Designing a minibinder for a Nocardia pyridoxamine 5'-phosphate oxidase putative domain-containing protein

The target was a pyridoxamine 5'-phosphate oxidase putative domain-containing protein from Nocardia, possibly just one domain of it.

Target sequence: MSLPRTTSKSLSDSEIRQLAARIEAGQKPTVWFTAAAVGIEAGRSGKVVGMADPSEPDYLRVRPAGSTDTLAFSPSELTLASPHRRGRR

Starting minibinder: SIRRIFERFLDELRRNGVSEDLVRHIERLLDELMRELEEARRRGDKRRMRDLAQEKMQEVHRELEENGASEGAFTALLYSYQAVLREIAAQ

In silico complex, binder last:
Amino acid sequence: MSLPRTTSKSLSDSEIRQLAARIEAGQKPTVWFTAAAVGIEAGRSGKVVGMADPSEPDYLRVRPAGSTDTLAFSPSELTLASPHRRGRR
Amino acid sequence: SIRRIFERFLDELRRNGVSEDLVRHIERLLDELMRELEEARRRGDKRRMRDLAQEKMQEVHRELEENGASEGAFTALLYSYQAVLREIAAQ
């Protein structure tokens, strides 16, 4: 019963399944970092390049925009809702 | 080790111009986290360890924001957090 942050919608189970399917198809879907992300500004984009073993807490593998590194994130740190949807995008 | 990760992180904050007062405050937050992580580790509760690390590092993030820290400080936080998560996963 705790929901401390609501500024961005984190990844749902169905969204995670959709991301997994796209990755298996060879795509690198775009995601955005939420306010829960540590050390990365909310709203920065990244490419999902893979998923680790589901037993790992931070199983989403993302390359943040402007970085060459692939890093580990949890569903709460990411969203599919672009912060820039206002710009006729 | 997680202690070594934190020592390196604090050095990186100093290198990136974070004041000694803020570094000492952040060090106190990390000392608290170390105690909480050890408690959770004794119980084998990796999910608890991850949640504790995320909560405390979000607090460190807010402290850096409130004090106008440079991009380099946030980069140091990012990679230190990632290293801690990796260490927890390896437990």

Every structure and binding outcome here came from computation, and none was measured.

Step 1. We began with L77F, in the binder's fourth helix, where leucine lay against V38 and G39 of a target loop. The predicted affinity conferred by L77F trailed far behind that of the parent sequence, meaning the best design so far. No reliable bound arrangement emerged. Glycine lets a partner come close to the backbone, and a rigid ring may have been too bulky there.

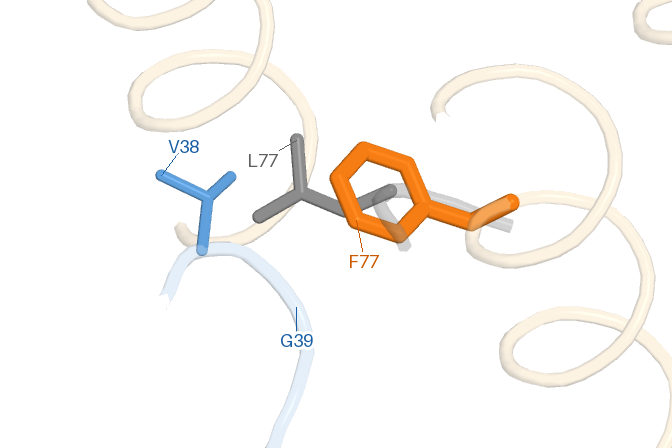
L77F near target V38 and G39, with the old side chain gray, the new one orange and target residues blue. These views use one predicted model apiece and draw its polar contacts as dashes; the text counts only contacts that most of the models share.

Step 2. F74E replaced a phenylalanine in the same helix that only grazed target G39. When introduced into this binder, it impaired predicted binding. The glutamate brushed target G39 and E41, so it may have cost some nonpolar cover while bringing two acids together.

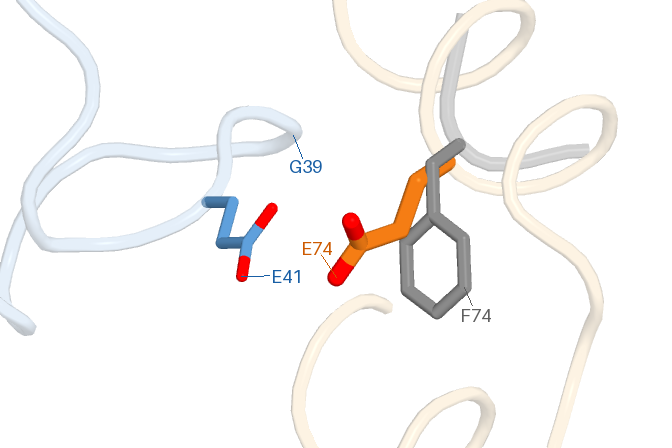
F74E beside target G39 and E41.

Step 3. E71L/Y79F changed two residues in helix 4. Binder E71 formed a salt bridge with target R44 while sitting near the like-charged E41, and binder Y79 rested on target D69 and L71, hydrogen-bonding to D69. Against the parent sequence, this variant lost heavily on predicted affinity. It could not be placed with confidence. Both replacements removed polar groups, but we could not divide the blame between them.

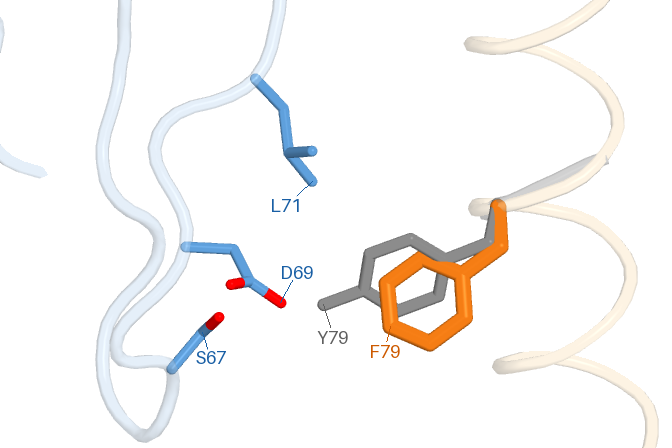
Y79F overlaid on the parent's pose, with target S67, D69 and L71.

Step 4. Y79K exchanged that same tyrosine, the partner of target D69 and L71, for lysine. With Y79K in place, predicted binding fell. The lysine found no lasting contact, although binder Q58 picked up target V38. A positive charge near an aspartate was apparently no substitute for a ring that both packed and presented a hydroxyl.

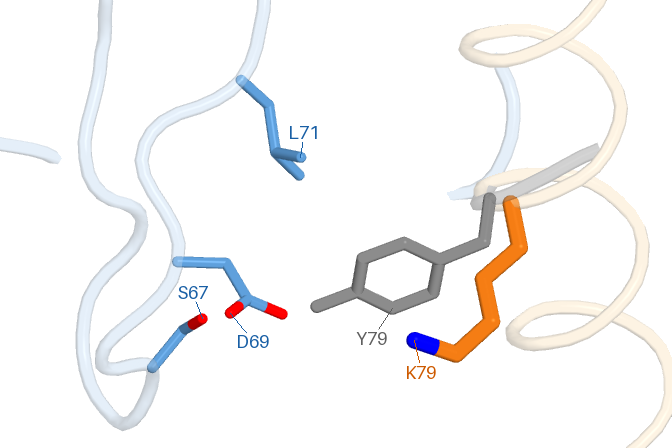
Y79K with target S67, D69 and L71.

Step 5. L78I altered the helix 4 leucine nestled among target G39, I40, L71 and F73. The modelled affinity conferred by L78I was far below that of the parent sequence. The complex had no dependable geometry. Isoleucine is just as large but branches closer to the backbone, which suggested that this hydrophobic site was selective about shape.

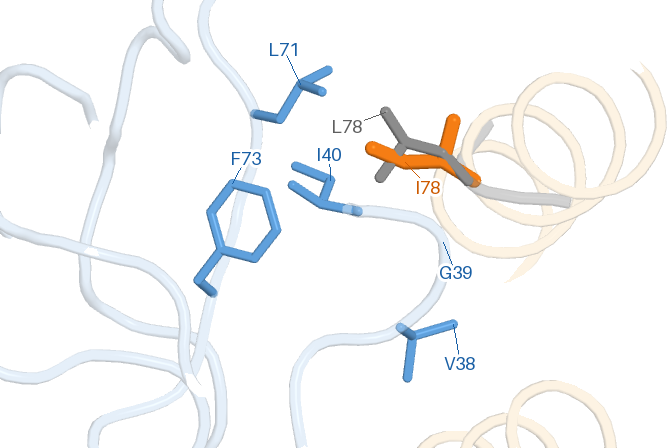
L78I among target V38, G39, I40, L71 and F73.

Step 6. E71F put an aromatic ring in place of the binder glutamate that paired with target R44 near E41. When introduced into this binder, it severely impaired predicted binding. Again the binder's placement was uncertain. A large nonpolar group may have been ill suited to this charged patch.

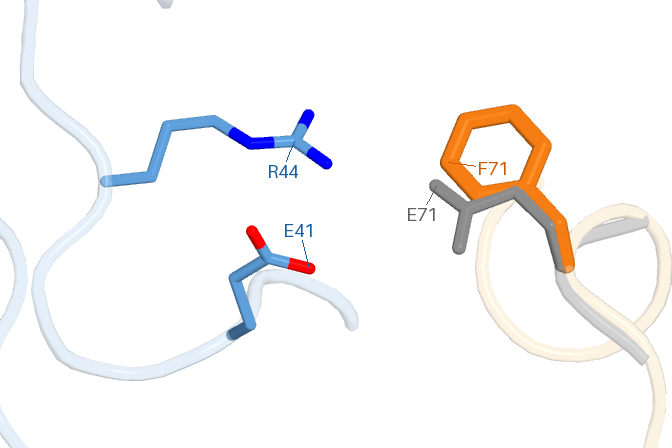
E71F overlaid on the parent's pose, near target E41 and R44.

Step 7. Next came Q58E/L77F. Binder Q58, in helix 3, touched target A36 and hydrogen-bonded to its backbone, while binder L77 covered target V38 and G39. Against the parent sequence, the pair lost by a wide margin on predicted affinity. No convincing complex formed. L77F had done as much alone, so we learned little about Q58E.

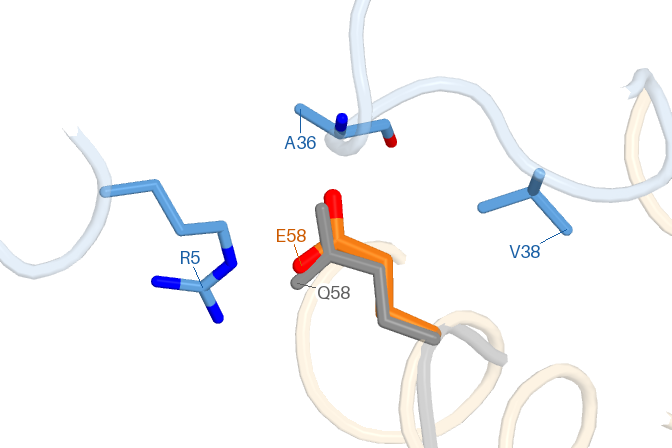
Q58E overlaid on the parent's pose, with target R5, A36 and V38.

Step 8. R62Y replaced a helix 3 arginine that had no persistent contact with the target. With R62Y in place, predicted binding fell sharply. The variant had no trustworthy bound position, and the contacts did not explain why.

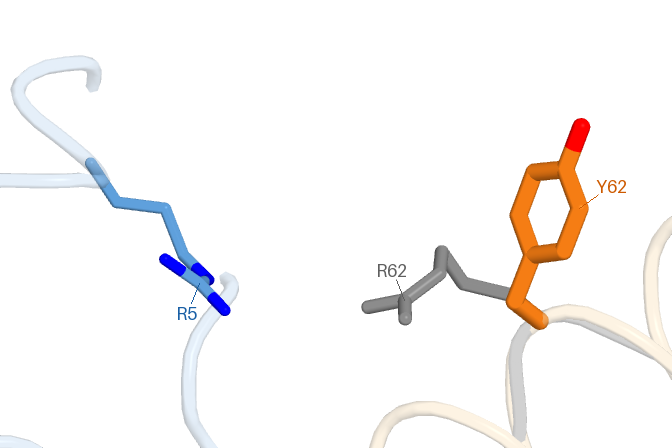
R62Y overlaid on the parent's pose, with target R5.

Step 9. Y79A trimmed the binder tyrosine on target D69 and L71 down to a methyl side chain. The predicted affinity conferred by Y79A trailed that of the parent sequence. Alanine made no stable contact, and neighboring binder L78 lost its hold on target F73. The tyrosine may therefore have helped seat its neighbor, besides making contacts of its own.

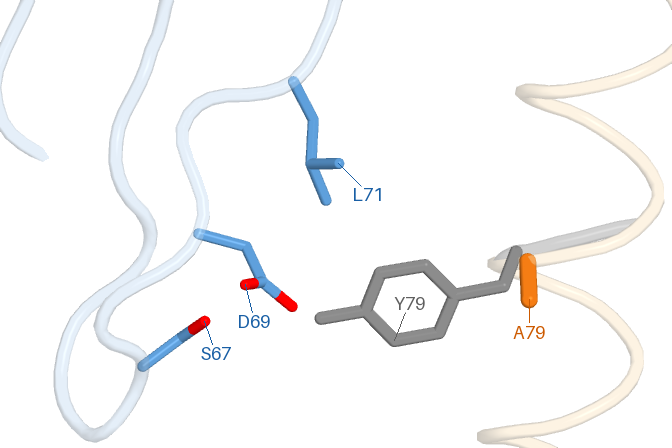
Y79A with target S67, D69 and L71.

Step 10. L77V/Q82I changed the binder leucine on target V38 and G39, together with a helix 4 glutamine that lay along target L71 and A72 and hydrogen-bonded to the A72 backbone. When introduced into this binder, the pair greatly impaired modelled binding. No clear docking arrangement remained. Valine has less reach, isoleucine's side chain cannot hydrogen-bond, and both tend to favor helices less than the residues they replaced. Any of these could have contributed.

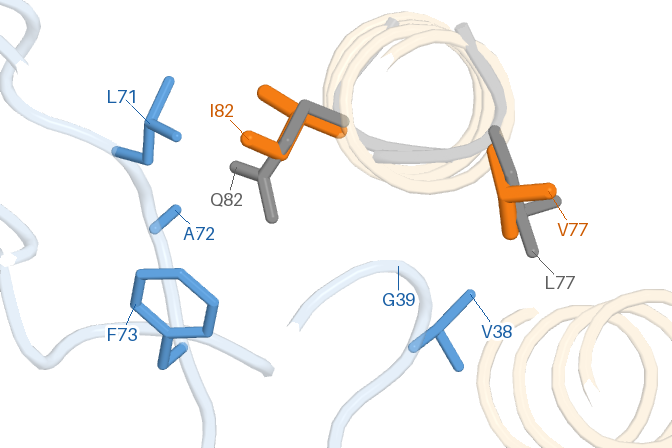
L77V/Q82I overlaid on the parent's pose, with target V38, G39, L71, A72 and F73.

Step 11. F74A removed the binder ring that skimmed target G39. Against the parent sequence, the variant lost on predicted affinity. Alanine still grazed G39, and binder R50 even gained a salt bridge with target D58. Since both glutamate and alanine had fallen short, the ring's bulk probably mattered more than its slight contact implied, perhaps by supporting nearby binder side chains.

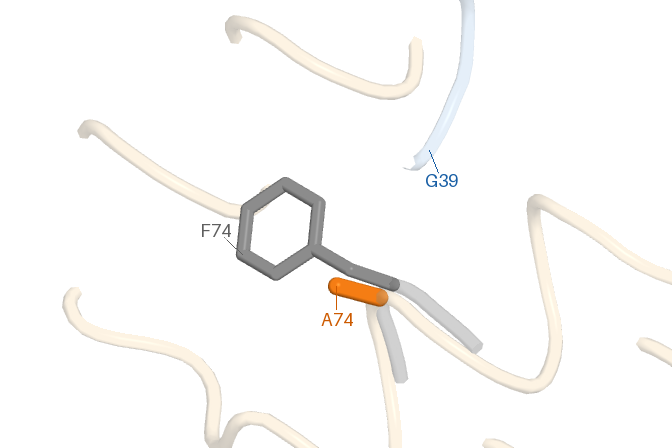
F74A beside target G39.

Step 12. Q54S shortened a helix 3 glutamine that lightly touched target A36, V38, S74, S76 and E77. With Q54S in place, computed binding fell. Serine kept only a glancing contact with V38, and was probably too short to reach the surrounding surface.

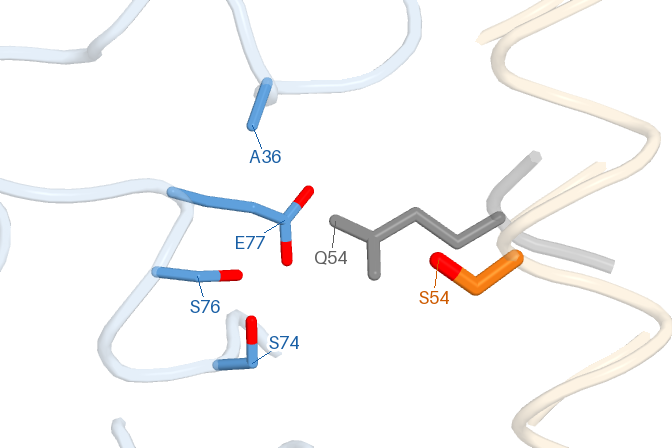
Q54S with target A36, S74, S76 and E77.

Step 13. Q58R/E71S replaced both the binder glutamine bonded to the backbone of target A36 and the binder glutamate near target R44 and E41. The predicted affinity conferred by this pair exceeded that of the parent sequence, and we carried both forward. Arginine lay against A36 without the old hydrogen bond, and serine made no regular contact. The salt bridge was thus dispensable in this combination. Relief of repulsion from target E41 or the arginine's longer reach may have helped, but neither replacement was tested alone.

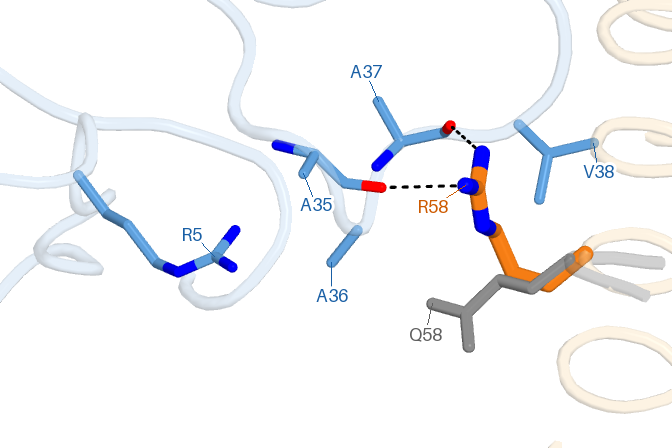
Q58R with target R5, A35, A36, A37 and V38.

Step 14. M57W/L85N changed a helix 3 methionine on target V38 and a helix 4 leucine on target D58. When introduced into this binder, the pair impaired predicted binding. Tryptophan still met V38, and binder Q54 gained a hydrogen bond to the backbone of target A36, but asparagine hardly reached D58. Either the lost leucine packing or the tryptophan's bulk could have been responsible.

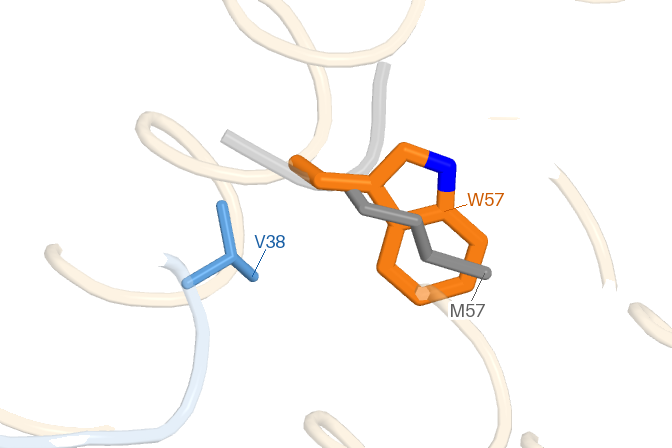
M57W against target V38.

Step 15. R50Y replaced the helix 3 arginine resting on target P57. Against the parent sequence, the variant won on predicted affinity and became the new parent. Tyrosine rested on the same proline, so the contact partner alone did not explain the gain. Aromatic rings often stack well on proline, which may have made this a better fit than a flexible arginine.

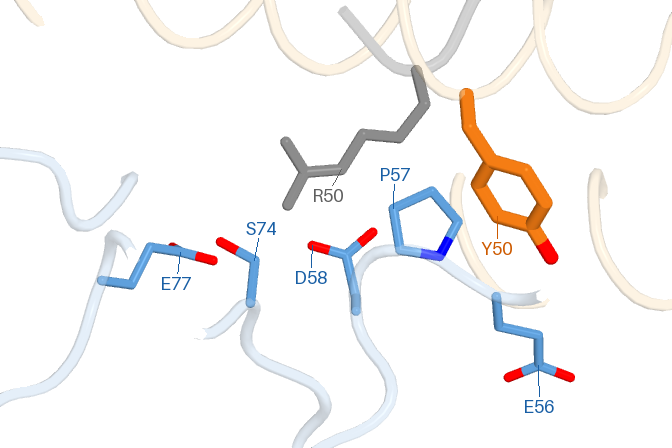
R50Y with target E56, P57, D58, S74 and E77.

Step 16. L78T/Y79F altered adjacent binder residues. The leucine contacted target G39, I40, L71 and F73, and the tyrosine lay on target D69 and L71, by now hydrogen-bonding to both S67 and D69. With the pair in place, predicted binding fell steeply. Threonine touched I40 and bonded to the G39 backbone, while phenylalanine kept only its packing on D69. One new hydrogen bond apparently could not repay the loss of the tyrosine's bonds and the packing on L71 and F73.

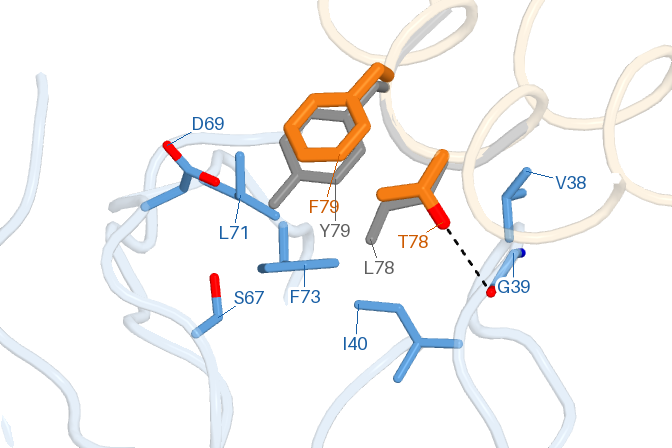
L78T/Y79F with target V38, G39, I40, S67, D69, L71 and F73.

Step 17. L78M/A89E changed that same binder leucine, between target G39, I40, L71 and F73, and a helix 4 alanine just touching target E56. The expected affinity conferred by the pair lagged far behind that of the parent sequence. Methionine kept the other contacts but missed F73, and the new glutamate sat close to E56. Poorer packing and charge repulsion were both plausible causes.

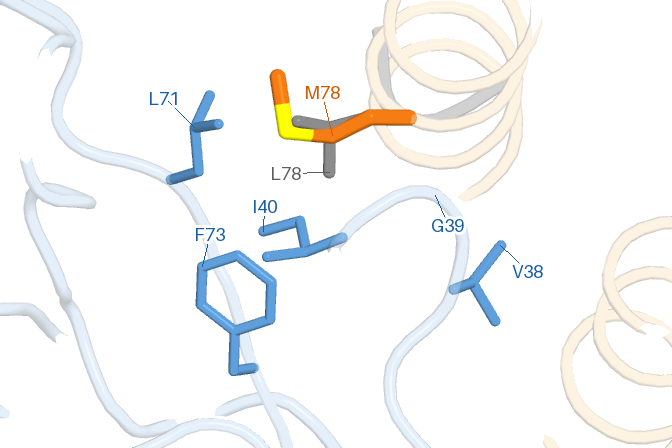
L78M among target V38, G39, I40, L71 and F73.

Step 18. L77E put an acid in place of the binder leucine on target V38 and G39. When introduced into this binder, it impaired predicted binding. Glutamate reached both residues, so the problem was probably chemical: a carboxylate is costly to shield from water against a nonpolar surface.

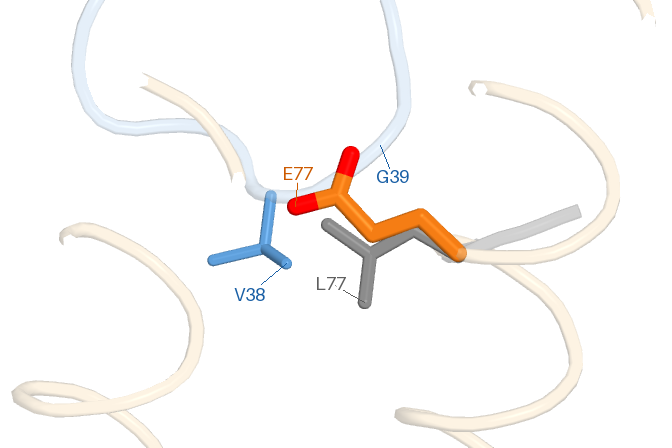
Binder L77E against target V38 and G39.

Step 19. Q54H replaced the binder glutamine that now brushed target D58, S74 and S76. Against the parent sequence, the variant won on predicted affinity and was kept. Histidine hydrogen-bonded to the backbone of target A36, and binder R58 gained backbone bonds to target A35 and A37 as well as packing on V38. The ring, with more reach than serine and less flexibility than glutamine, may have helped both residues settle onto the loop.

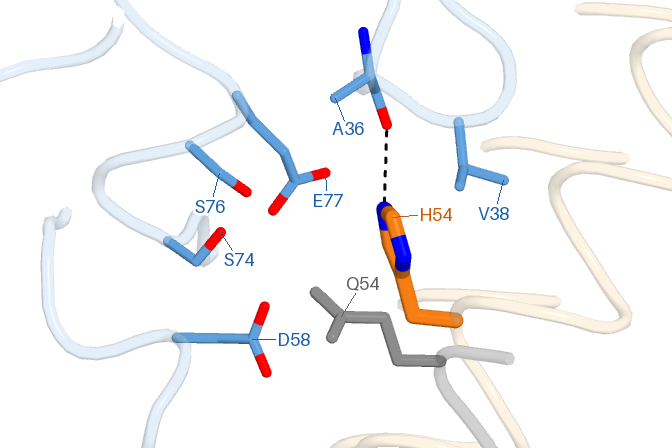
Q54H with target A36, V38, D58, S74, S76 and E77.

The best design overall carried R50Y/Q54H/Q58R/E71S. It was predicted to bind far better than the starting minibinder, with a confidently modelled interface.

Final sequence: SIRRIFERFLDELRRNGVSEDLVRHIERLLDELMRELEEARRRGDKRRMYDLAHEKMREVHRELEENGASSGAFTALLYSYQAVLREIAAQ

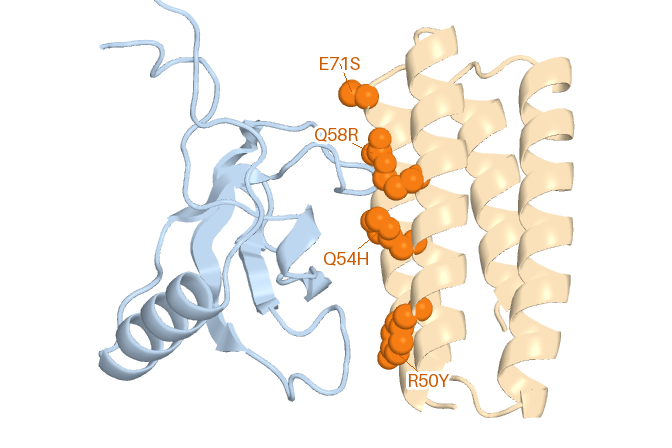
The final complex, with the target pale blue, the binder pale orange and side chains that differ from the start as orange spheres.

So what did this target want? The predictions favored hydrogen bonds to the backbone of its A35 to G39 loop, supplied by binder H54, R58 and H61, with nonpolar cover for target V38 from binder M57, L77 and Y81. They favored leucine at binder 77 and 78, the latter reaching target L71 and F73. Binder Y79 offered a ring and a hydroxyl to the target's S67, D69 and L71 patch, and binder Q82 bonded to the backbone of target A72. Toward one edge, the preferred design set binder Y50 on target P57 and kept binder L85 on target D58. Binder H61 and Y81 were never varied, and M57, Q82 and L85 were changed only in pairs, so their individual importance remained open.

On the binder, the predictions argued against a ring or an acid at 77, early branching at 78, lysine or alanine at 79, and a short side chain at 54. At 71 they accepted a small polar serine, alongside R58, but disfavored a bulky hydrophobic residue. They also favored keeping F74 and R62, although neither made much contact with the target.